# Antibody mutants against a YgiT-type zinc finger protein

The target, a YgiT-type zinc finger domain-containing protein from unclassified Spirochaetota: MNIKQCPLCHNEVILGTALFSAELGEGVLIVKNVPATICPVCGEKWFDHETMIKLEAVADNARSRHALIEVVAFDAA

The starting antibody Fv, its heavy (HC) and light (LC) chains each numbered sequentially: VH: EVKLLESGGGLVKPGGSLKLSCTASGILFNLAANSWVRQIPEKRLEWVASIFMNGATVYPDSVAGRFTISRDNVRNILYLQMSSLRSEDTALYYCARDSGFDYWGQGTLVTVSS VL: DIVMTQAAFSNPVTLGTSASISCRSTKSLLDSKGDDYLYWYLQKPGQSPQLLIYQGTELFSGVPNRFSSSGSGTDFTLRISRVEAEDVGVYYCAQSFKMNLTFGGGTKLEIK

Predicted starting complex, target first:
């Protein structure tokens, strides 16, 4: 889903890449270079539907392997 | 597959409190904004709370100060703490993901009655 | 608050024909970049709402292209070409302009 104005602060958004991180129980996942829509004022981020599916798959994989720390690039998909 | 499931609804007297939960499979709540929306049967939908990825929260005046949305990113659970409940809060409460509400749960019924 | 107004019922339609559902807002939903903060949802009988159209005219993934939205500012129309039996339900418009989300009262689509 492509947004064009920040729902939180109403400023123009930009397309870019962002870092995503999540705690996965005992481990931490970091995904670099994730395509995102970014509010340059408040820093809020949005991922489109396909990006979210890929991130959720990466997280599920790391969790199933019991990774303690995993750092991957988004393009590795 | 994506599934959202609300729970914690029930019958409560005016002035009481309830805490609703929304669990998710197939999605992570911290990837998007998350919201609670309520529906009085055969009546319009009403947004009641949103929480953004950065943790900011927003409420309409009708519930501000009485309702609190929160999120547990480790357990992947969205919450709605409701207090000072009134009869007009009686509704089916849905959780919904993203600012466009792309996924909705089945709803949990809250009945406020004296 | 921005009030969203819809008629409670559409005129009944014959399967395979077109239907239109109107929505009006009390304030313009158009931002400075020309985007309308308008959404359309369908609630089928016994189900939760589902997203059809977001940000004015954008079709959500998996929604058939016989659904479309037109209009701008304060007047919007959802069109359904070749209405099918599965399209029965209540259609809601909603606005998200300036963080105060509000929904229309819903329009029930009926089949002859």
């Amino acid at each position: 889903m492509n947004i064009k104005q920040c729902p939180l602060c109403h400023n123009e958004v930009i397309l870019g890449t962002a870092l995503f991180s999540a705690e996965l129980g005992e481990g931490v996942l970091i995904v670099k270079n994730v395509p995102a829509t970014i509010c340059p004022v408040c820093g809020e981020k949005w991922f489109d539907h396909e990006t979210m599916i890929k991130l959720e798959a990466v997280a599920d994989n790391a969790r199933s392997r019991h990774a303690l720390i995993e750092v991957v690039a988004f393009d590795a998909a | 597959e994506v599934k959202l499931l609300e729970s914690g609804g029930g019958l409560v007297k005016p002035g009481g409190s309830l805490k609703l939960s929304c669990t998710a499979s197939g999605i992570l709540f911290n990837l998007a904004a998350n919201s609670w929306v309520r529906q009085i049967p055969e009546k319009r939908l009403e947004w009641v709370a949103s929480i953004f990825m950065n943790g900011a929260t927003v409420y309409p005046d009708s519930v501000a100060g009485r309702f609190t949305i929160s999120r547990d990113n480790v357990r992947n659970i969205l919450y709605l703490q409701m207090s000072s409940l009134r009869s007009e809060d009686t509704a089916l409460y849905y959780c919904a993901r993203d600012s466009g509400f792309d996924y909705w749960g089945q709803g949990t019924l809250v009945t406020v009655s004296s | 608050d921005i009030v969203m107004t819809q008629a409670a019922f559409s005129n009944p339609v014959t399967l395979g024909t077109s239907a239109s559902i109107s929505c009006r807002s009390t304030k313009s939903l158009l931002d400075s970049k020309g985007d309308d903060y308008l959404y359309w949802y369908l609630q089928k009988p016994g189900q939760s709402p589902q997203l059809l159209i977001y940000q004015g005219t954008e079709l959500f993934s998996g929604v058939p292209n016989r659904f479309s939205s037109s209009g701008s500012g304060t007047d919007f129309t959802l069109r359904i070409s070749r209405v099918e039996a599965e399209d029965v339900g209540v259609y809601y418009c909603a606005q998200s302009f300036k963080m105060n989300l509000t929904f229309g009262g819903g329009t029930k689509l009926e089949i002859k």

All structures and binding effects described here came from computation, not experiment.

## HC Gln53 and LC Phe37

The first mutant had glutamine in place of HC Met53 (CDR-H2) and phenylalanine in place of LC Tyr37 (CDR-L1). The methionine had packed against target Glu44, Lys45 and Phe47; the tyrosine had hydrogen-bonded to the target's Gln5 backbone.

Predicted binding was reduced. The glutamine kept a backbone bond to target Glu44 but packed only against Lys45, and the phenylalanine lacked the bonding hydroxyl. Either loss may have mattered in this setting.

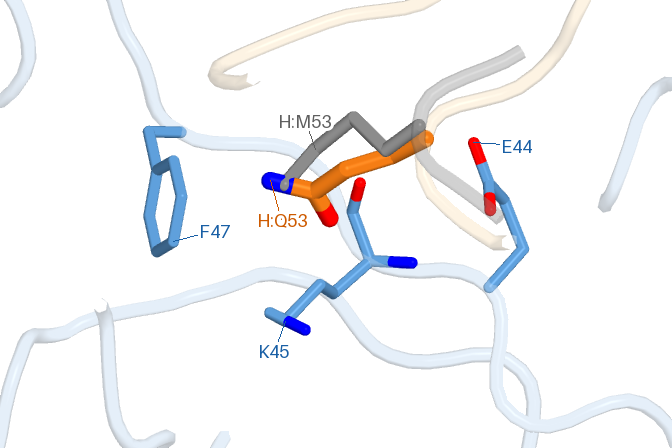
HC Gln53 near target Glu44, Lys45 and Phe47, with the old side chain gray, the new orange and the target blue. Dashes in these pictures mark polar contacts in a single prediction; the description keeps to bonds found in a majority of the models.

## HC Asn31 and Gln53

Asparagine in place of HC Leu31 (CDR-H1) accompanied glutamine in place of HC Met53. The leucine had nestled among target Phe20, Phe47, Met52, Leu55 and Glu56.

This was a much poorer predicted binder, with no reliable pose. A polar amide probably suited that largely hydrophobic patch badly.

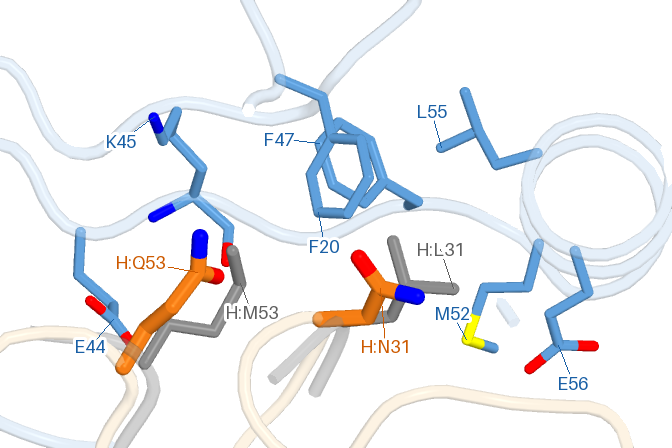
HC Asn31 and Gln53, overlaid on the earlier pose, near target Phe20, Lys45 and Phe47.

## HC Asn31 and LC Asp57

Asparagine in place of HC Leu31 was paired with aspartate in place of LC Thr57, a CDR-L2 residue without steady target contact.

Predicted binding fell sharply, and the pose became uncertain. Since the threonine lay outside the interface, the lost leucine was the likelier cause.

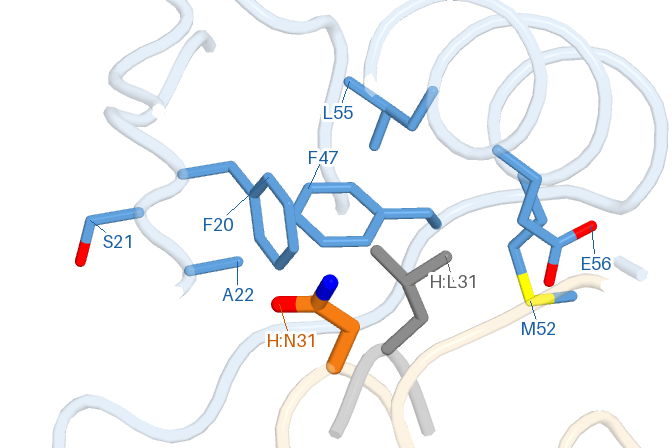
HC Asn31, overlaid on the earlier pose, near target Phe20, Phe47 and Leu55.

## HC Thr28 and Asn31, LC Val35

This mutant carried threonine in place of HC Leu28, asparagine in place of HC Leu31 and valine in place of LC Asp35. HC Leu28 had touched target Phe20 and bonded to Glu56 through its backbone; the aspartate had salt-bridged target Lys4.

Predicted binding was greatly reduced. No dependable pose emerged, but valine could not have supplied the salt bridge, possibly compounding the loss of HC Leu31.

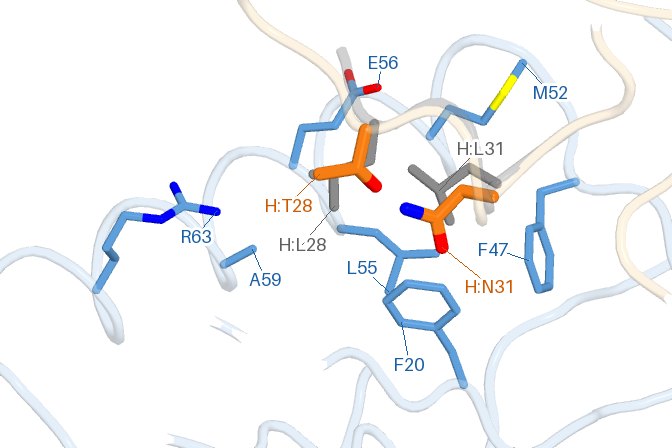
HC Asn31 and Thr28, overlaid on the earlier pose, near target Phe20, Glu56 and Arg63.

## HC Trp28, Trp52 and Met99, LC Phe99

Tryptophan went in place of both HC Leu28 and HC Phe52, methionine in place of HC Ser99, and phenylalanine in place of LC Met99. HC Phe52 had packed against target Pro7, Leu8 and Glu44. The CDR-H3 serine had grazed target Pro7, on which the CDR-L3 methionine rested.

The result was a poorer predicted binder. HC Trp28 reached target Leu24, Ala59, Asp60 and Arg63, but HC Trp52 lost Glu44, and light-chain contacts with target Gln5 and His10 were lost. The added bulk may have disturbed the fit.

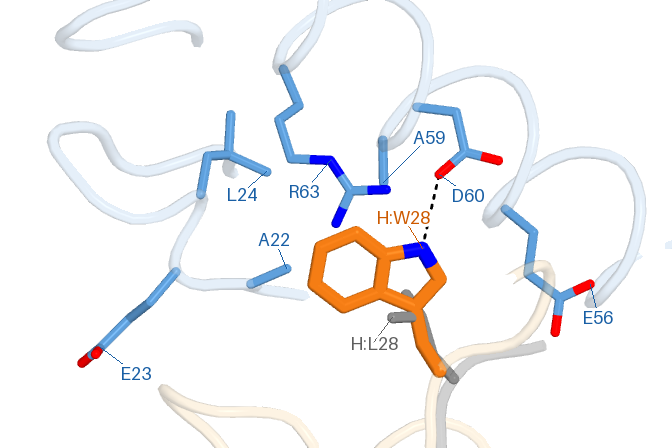
HC Trp28 near target Leu24, Asp60 and Arg63.

## HC Asn31 and LC Phe37

Asparagine in place of HC Leu31, on the hydrophobic patch, joined phenylalanine in place of LC Tyr37, the partner of target Gln5.

Predicted binding dropped steeply, leaving no trustworthy pose. The asparagine was the common thread with the earlier large losses.

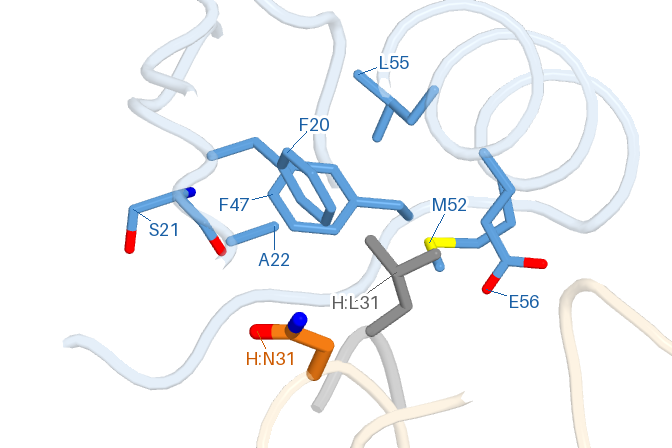
HC Asn31 near target Phe20, Phe47 and Met52.

## HC Phe28, Ser30 and Gly102, LC Leu60

Here phenylalanine stood in place of HC Leu28, serine in place of HC Asn30, glycine in place of HC Asp102 and leucine in place of LC Phe60. The first two had touched target Phe20, the aspartate had brushed target Met1, His49 and Met52, and LC Phe60 had no steady partner.

The mutant was a far poorer predicted binder, without a settled pose. Glycine may have loosened CDR-H3, though the contacts did not explain the loss.

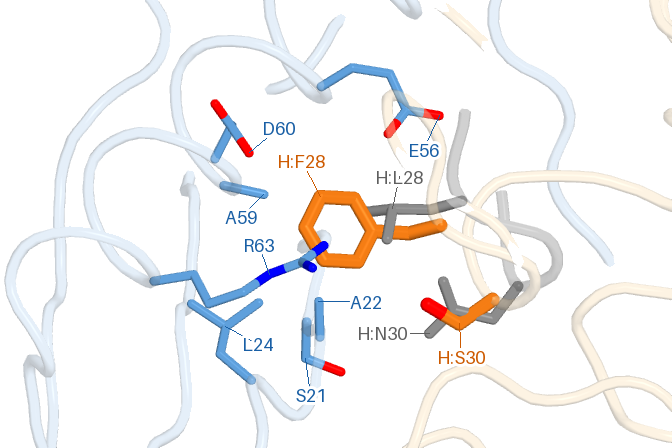
HC Phe28 and Ser30 near target Ser21, Glu56 and Arg63.

## HC Ser28, Asn31 and Gln53, LC Glu98

Serine in place of HC Leu28, asparagine in place of HC Leu31 and glutamine in place of HC Met53 came with glutamate in place of LC Lys98, which had touched target His10.

Predicted binding was much reduced, and the placement was unreliable. Removing three hydrophobic side chains probably left target Phe20 and Phe47 poorly covered.

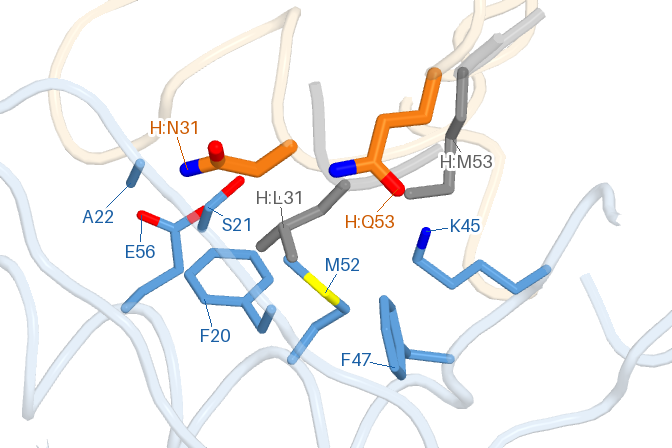
HC Asn31 and Gln53 near target Phe20, Lys45 and Phe47.

## HC Asn31 and Thr52

Asparagine in place of HC Leu31 was combined with threonine in place of HC Phe52, whose ring had covered target Pro7 and Leu8.

A far poorer predicted binder resulted, again without a credible pose. The asparagine's presence obscured any effect of the threonine.

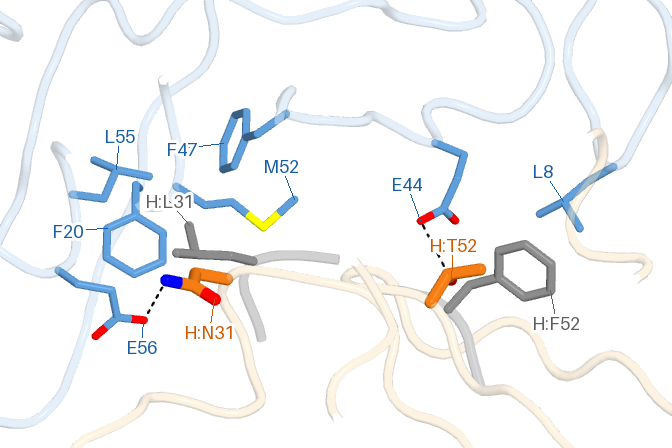
HC Asn31 and Thr52 near target Leu8, Phe20 and Glu44.

## HC Ile99, LC Met97 and Tyr101

This mutant had isoleucine in place of HC Ser99, methionine in place of LC Phe97 and tyrosine in place of LC Leu101. The serine had grazed target Ile3 and Pro7; neither CDR-L3 residue had steady target contact.

Predicted binding improved, making this the best design so far. The isoleucine also brushed target Met1 and Trp46, while LC Tyr37 lost its bond to the Gln5 backbone. Better hydrophobic filling or loop packing was possible, but these light contacts hardly explained the gain.

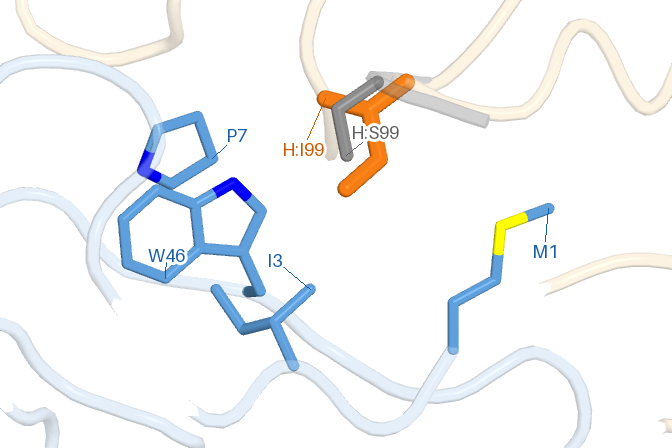
HC Ile99 near target Met1, Ile3, Pro7 and Trp46.

## HC Thr28, Ser33 and Gln53, LC Asn96

Onto that design went threonine in place of HC Leu28, serine in place of HC Ala33, glutamine in place of HC Met53 and asparagine in place of LC Ser96. The leucine had touched target Phe20, and the methionine Lys45 and Phe47; the other two lacked steady contacts.

This was a better predicted binder, and all four mutations were carried forward. HC Thr28 hydrogen-bonded to target Glu56 and Arg63, and HC Gln53 to the target's Lys45 backbone. Polar groups plausibly suited these charged margins, with HC Leu31 still occupying the hydrophobic patch.

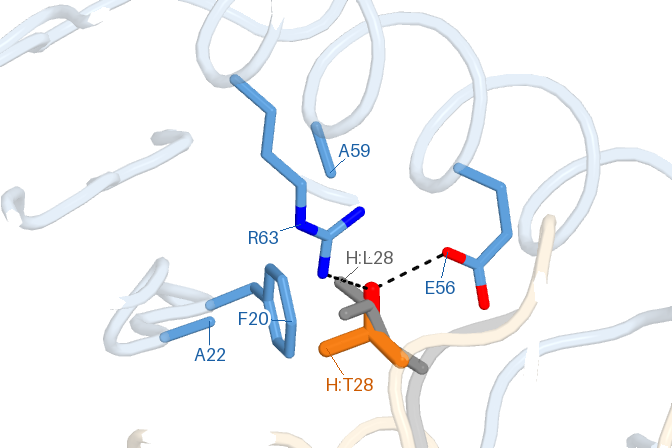
HC Thr28 near target Glu56 and Arg63.

## HC Ile31, Trp52 and Asp54, LC Leu39

The mutations were isoleucine in place of HC Leu31, tryptophan in place of HC Phe52, aspartate in place of HC Asn54 and leucine in place of LC Tyr39. The asparagine had hydrogen-bonded to target Glu44, the phenylalanine had touched Pro7, Leu8 and Trp46, and the tyrosine had grazed Met1.

Against the new best design, predicted binding was greatly reduced, with no clear pose. The aspartate may have repelled target Glu44, and isoleucine's branching may have fitted the patch poorly.

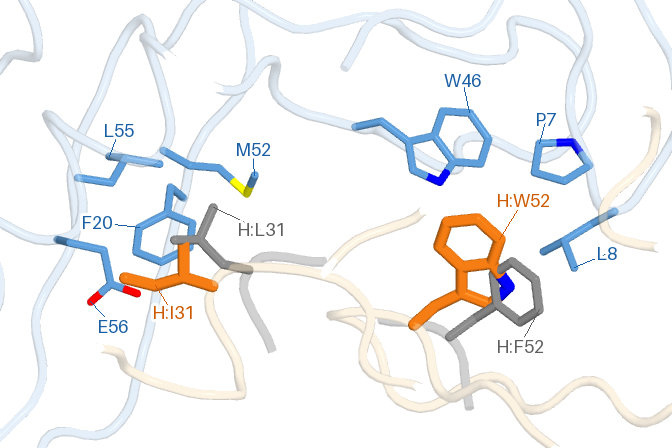
HC Ile31 and Trp52 near target Pro7, Phe20 and Trp46.

## HC Asn31 and Ser54

Asparagine in place of HC Leu31 appeared with serine in place of HC Asn54, the partner of target Glu44.

Predicted binding fell heavily, and the pose was unresolved. The accumulated improvements apparently could not offset disturbing these two contacts.

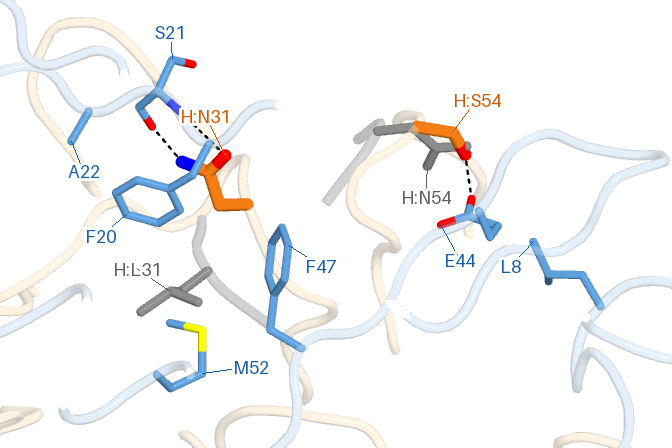
HC Asn31 and Ser54 near target Phe20, Glu44 and Phe47.

## HC Ile52 and Tyr102, LC Asn54 and Arg55

Isoleucine in place of HC Phe52 and tyrosine in place of HC Asp102 accompanied asparagine in place of LC Tyr54 and arginine in place of LC Gln55. The light-chain pair had respectively packed against target Met1 and bonded to the Asn2 backbone.

This was a much poorer predicted binder. HC Tyr102 gained packing against target His49, but contacts with Pro7 and Met1 were lost, and HC Leu31 slipped off target Phe47 and Leu55. That loosening may have been the main cost.

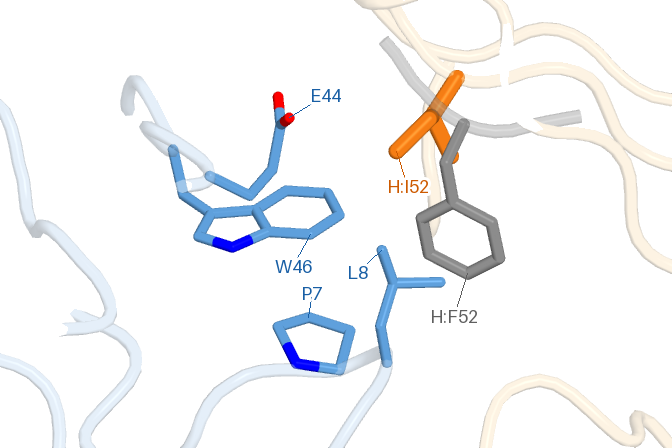
HC Ile52 near target Pro7, Leu8, Glu44 and Trp46.

## HC Phe32 and Leu98, LC Val60

This mutant placed phenylalanine in place of HC Ala32, leucine in place of HC Asp98 and valine in place of LC Phe60. The old residues had respectively grazed target Met52, bonded to the Met1 backbone and packed against His49.

Predicted binding was sharply reduced. The new ring met target Phe47 and Met52, but the pose shifted, HC Leu31 lost Leu55, and the other two positions lost their contacts. The ring may have wedged the partners apart.

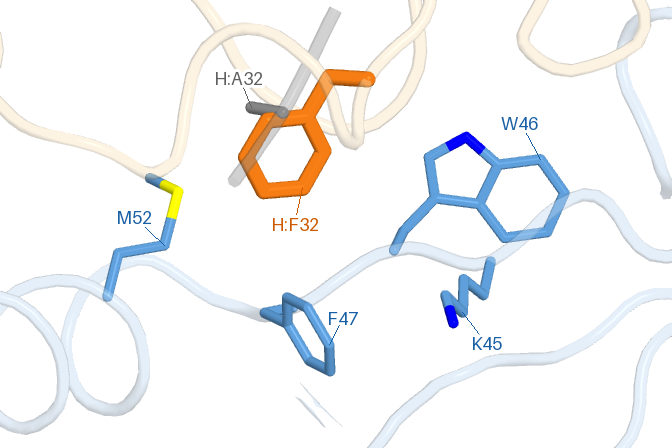
HC Phe32 near target Phe47 and Met52.

## HC Ala26, Val31 and Glu98, LC His37

Alanine in place of HC Gly26, valine in place of HC Leu31, glutamate in place of HC Asp98 and histidine in place of LC Tyr37 came together. The glycine had skimmed target Glu56 and Asp60; the aspartate and tyrosine had bonded to target Met1 and Gln5.

Predicted binding was far weaker, with no convincing pose. Valine was perhaps too short for the hydrophobic patch, although the other mutations shared suspicion.

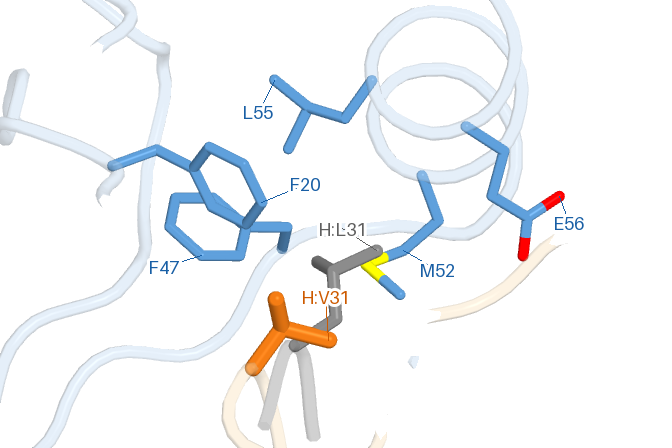
HC Val31 near target Phe20, Phe47 and Leu55.

## HC Thr52 and LC Phe37

Threonine stood in place of HC Phe52, and phenylalanine in place of LC Tyr37. The old rings had contacted target Pro7, Leu8 and Trp46, and target Gln5, respectively.

Predicted binding improved, and both mutations were kept. The threonine retained target Leu8 and hydrogen-bonded to Glu44, while the phenylalanine moved onto His10. These contacts may have outweighed hydrogen bonds lost elsewhere. Both mutations had appeared in poorer mutants, so their companions evidently mattered.

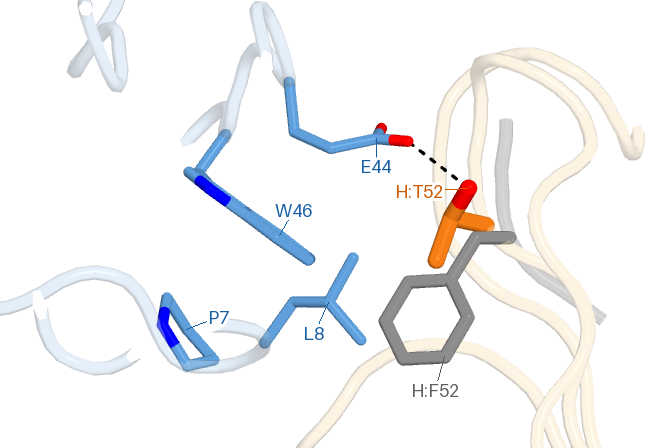
HC Thr52 near target Pro7, Leu8, Glu44 and Trp46.

## The resulting design

That mutant was the overall best, a far better predicted binder than the start, with a confidently modelled interface: VH: EVKLLESGGGLVKPGGSLKLSCTASGITFNLASNSWVRQIPEKRLEWVASITQNGATVYPDSVAGRFTISRDNVRNILYLQMSSLRSEDTALYYCARDIGFDYWGQGTLVTVSS VL: DIVMTQAAFSNPVTLGTSASISCRSTKSLLDSKGDDFLYWYLQKPGQSPQLLIYQGTELFSGVPNRFSSSGSGTDFTLRISRVEAEDVGVYYCAQNMKMNYTFGGGTKLEIK

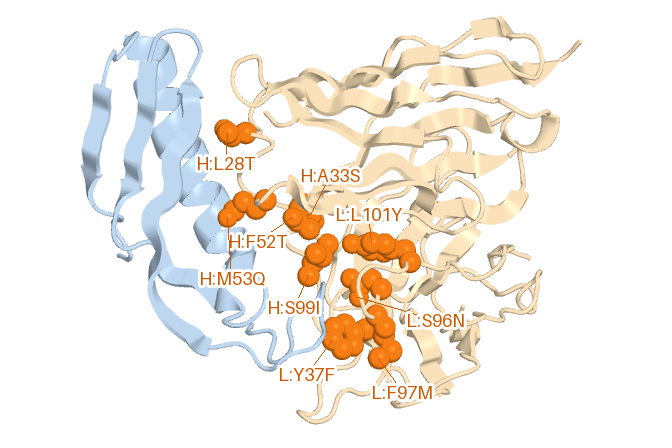
The final complex, target pale blue and binder pale orange, with changed side chains as orange spheres.

## What the target wants

The predictions favored leucine at HC position 31, against target Phe20, Phe47 and Leu55. Every mutant replacing it lost its reliable pose, although it was never mutated alone. Hydrophobic HC Ile99 and LC Met99 covered target Pro7, and LC Phe37 met His10.

Around these contacts, the predictions favored polar partners: HC Thr28 for target Glu56 and Arg63, HC Thr52 and Asn54 for Glu44, and HC Gln53 for Lys45. Salt bridges joined HC Arg97 to target Glu56, LC Asp35 to Lys4, and LC Lys33 to Glu12.

On evidence drawn wholly from combined mutations, the predictions disfavored asparagine or beta-branched residues at HC position 31, large rings at HC positions 28 and 32, tryptophan at HC position 52, an acid facing target Glu44, and replacing HC Asp98 or Asp102.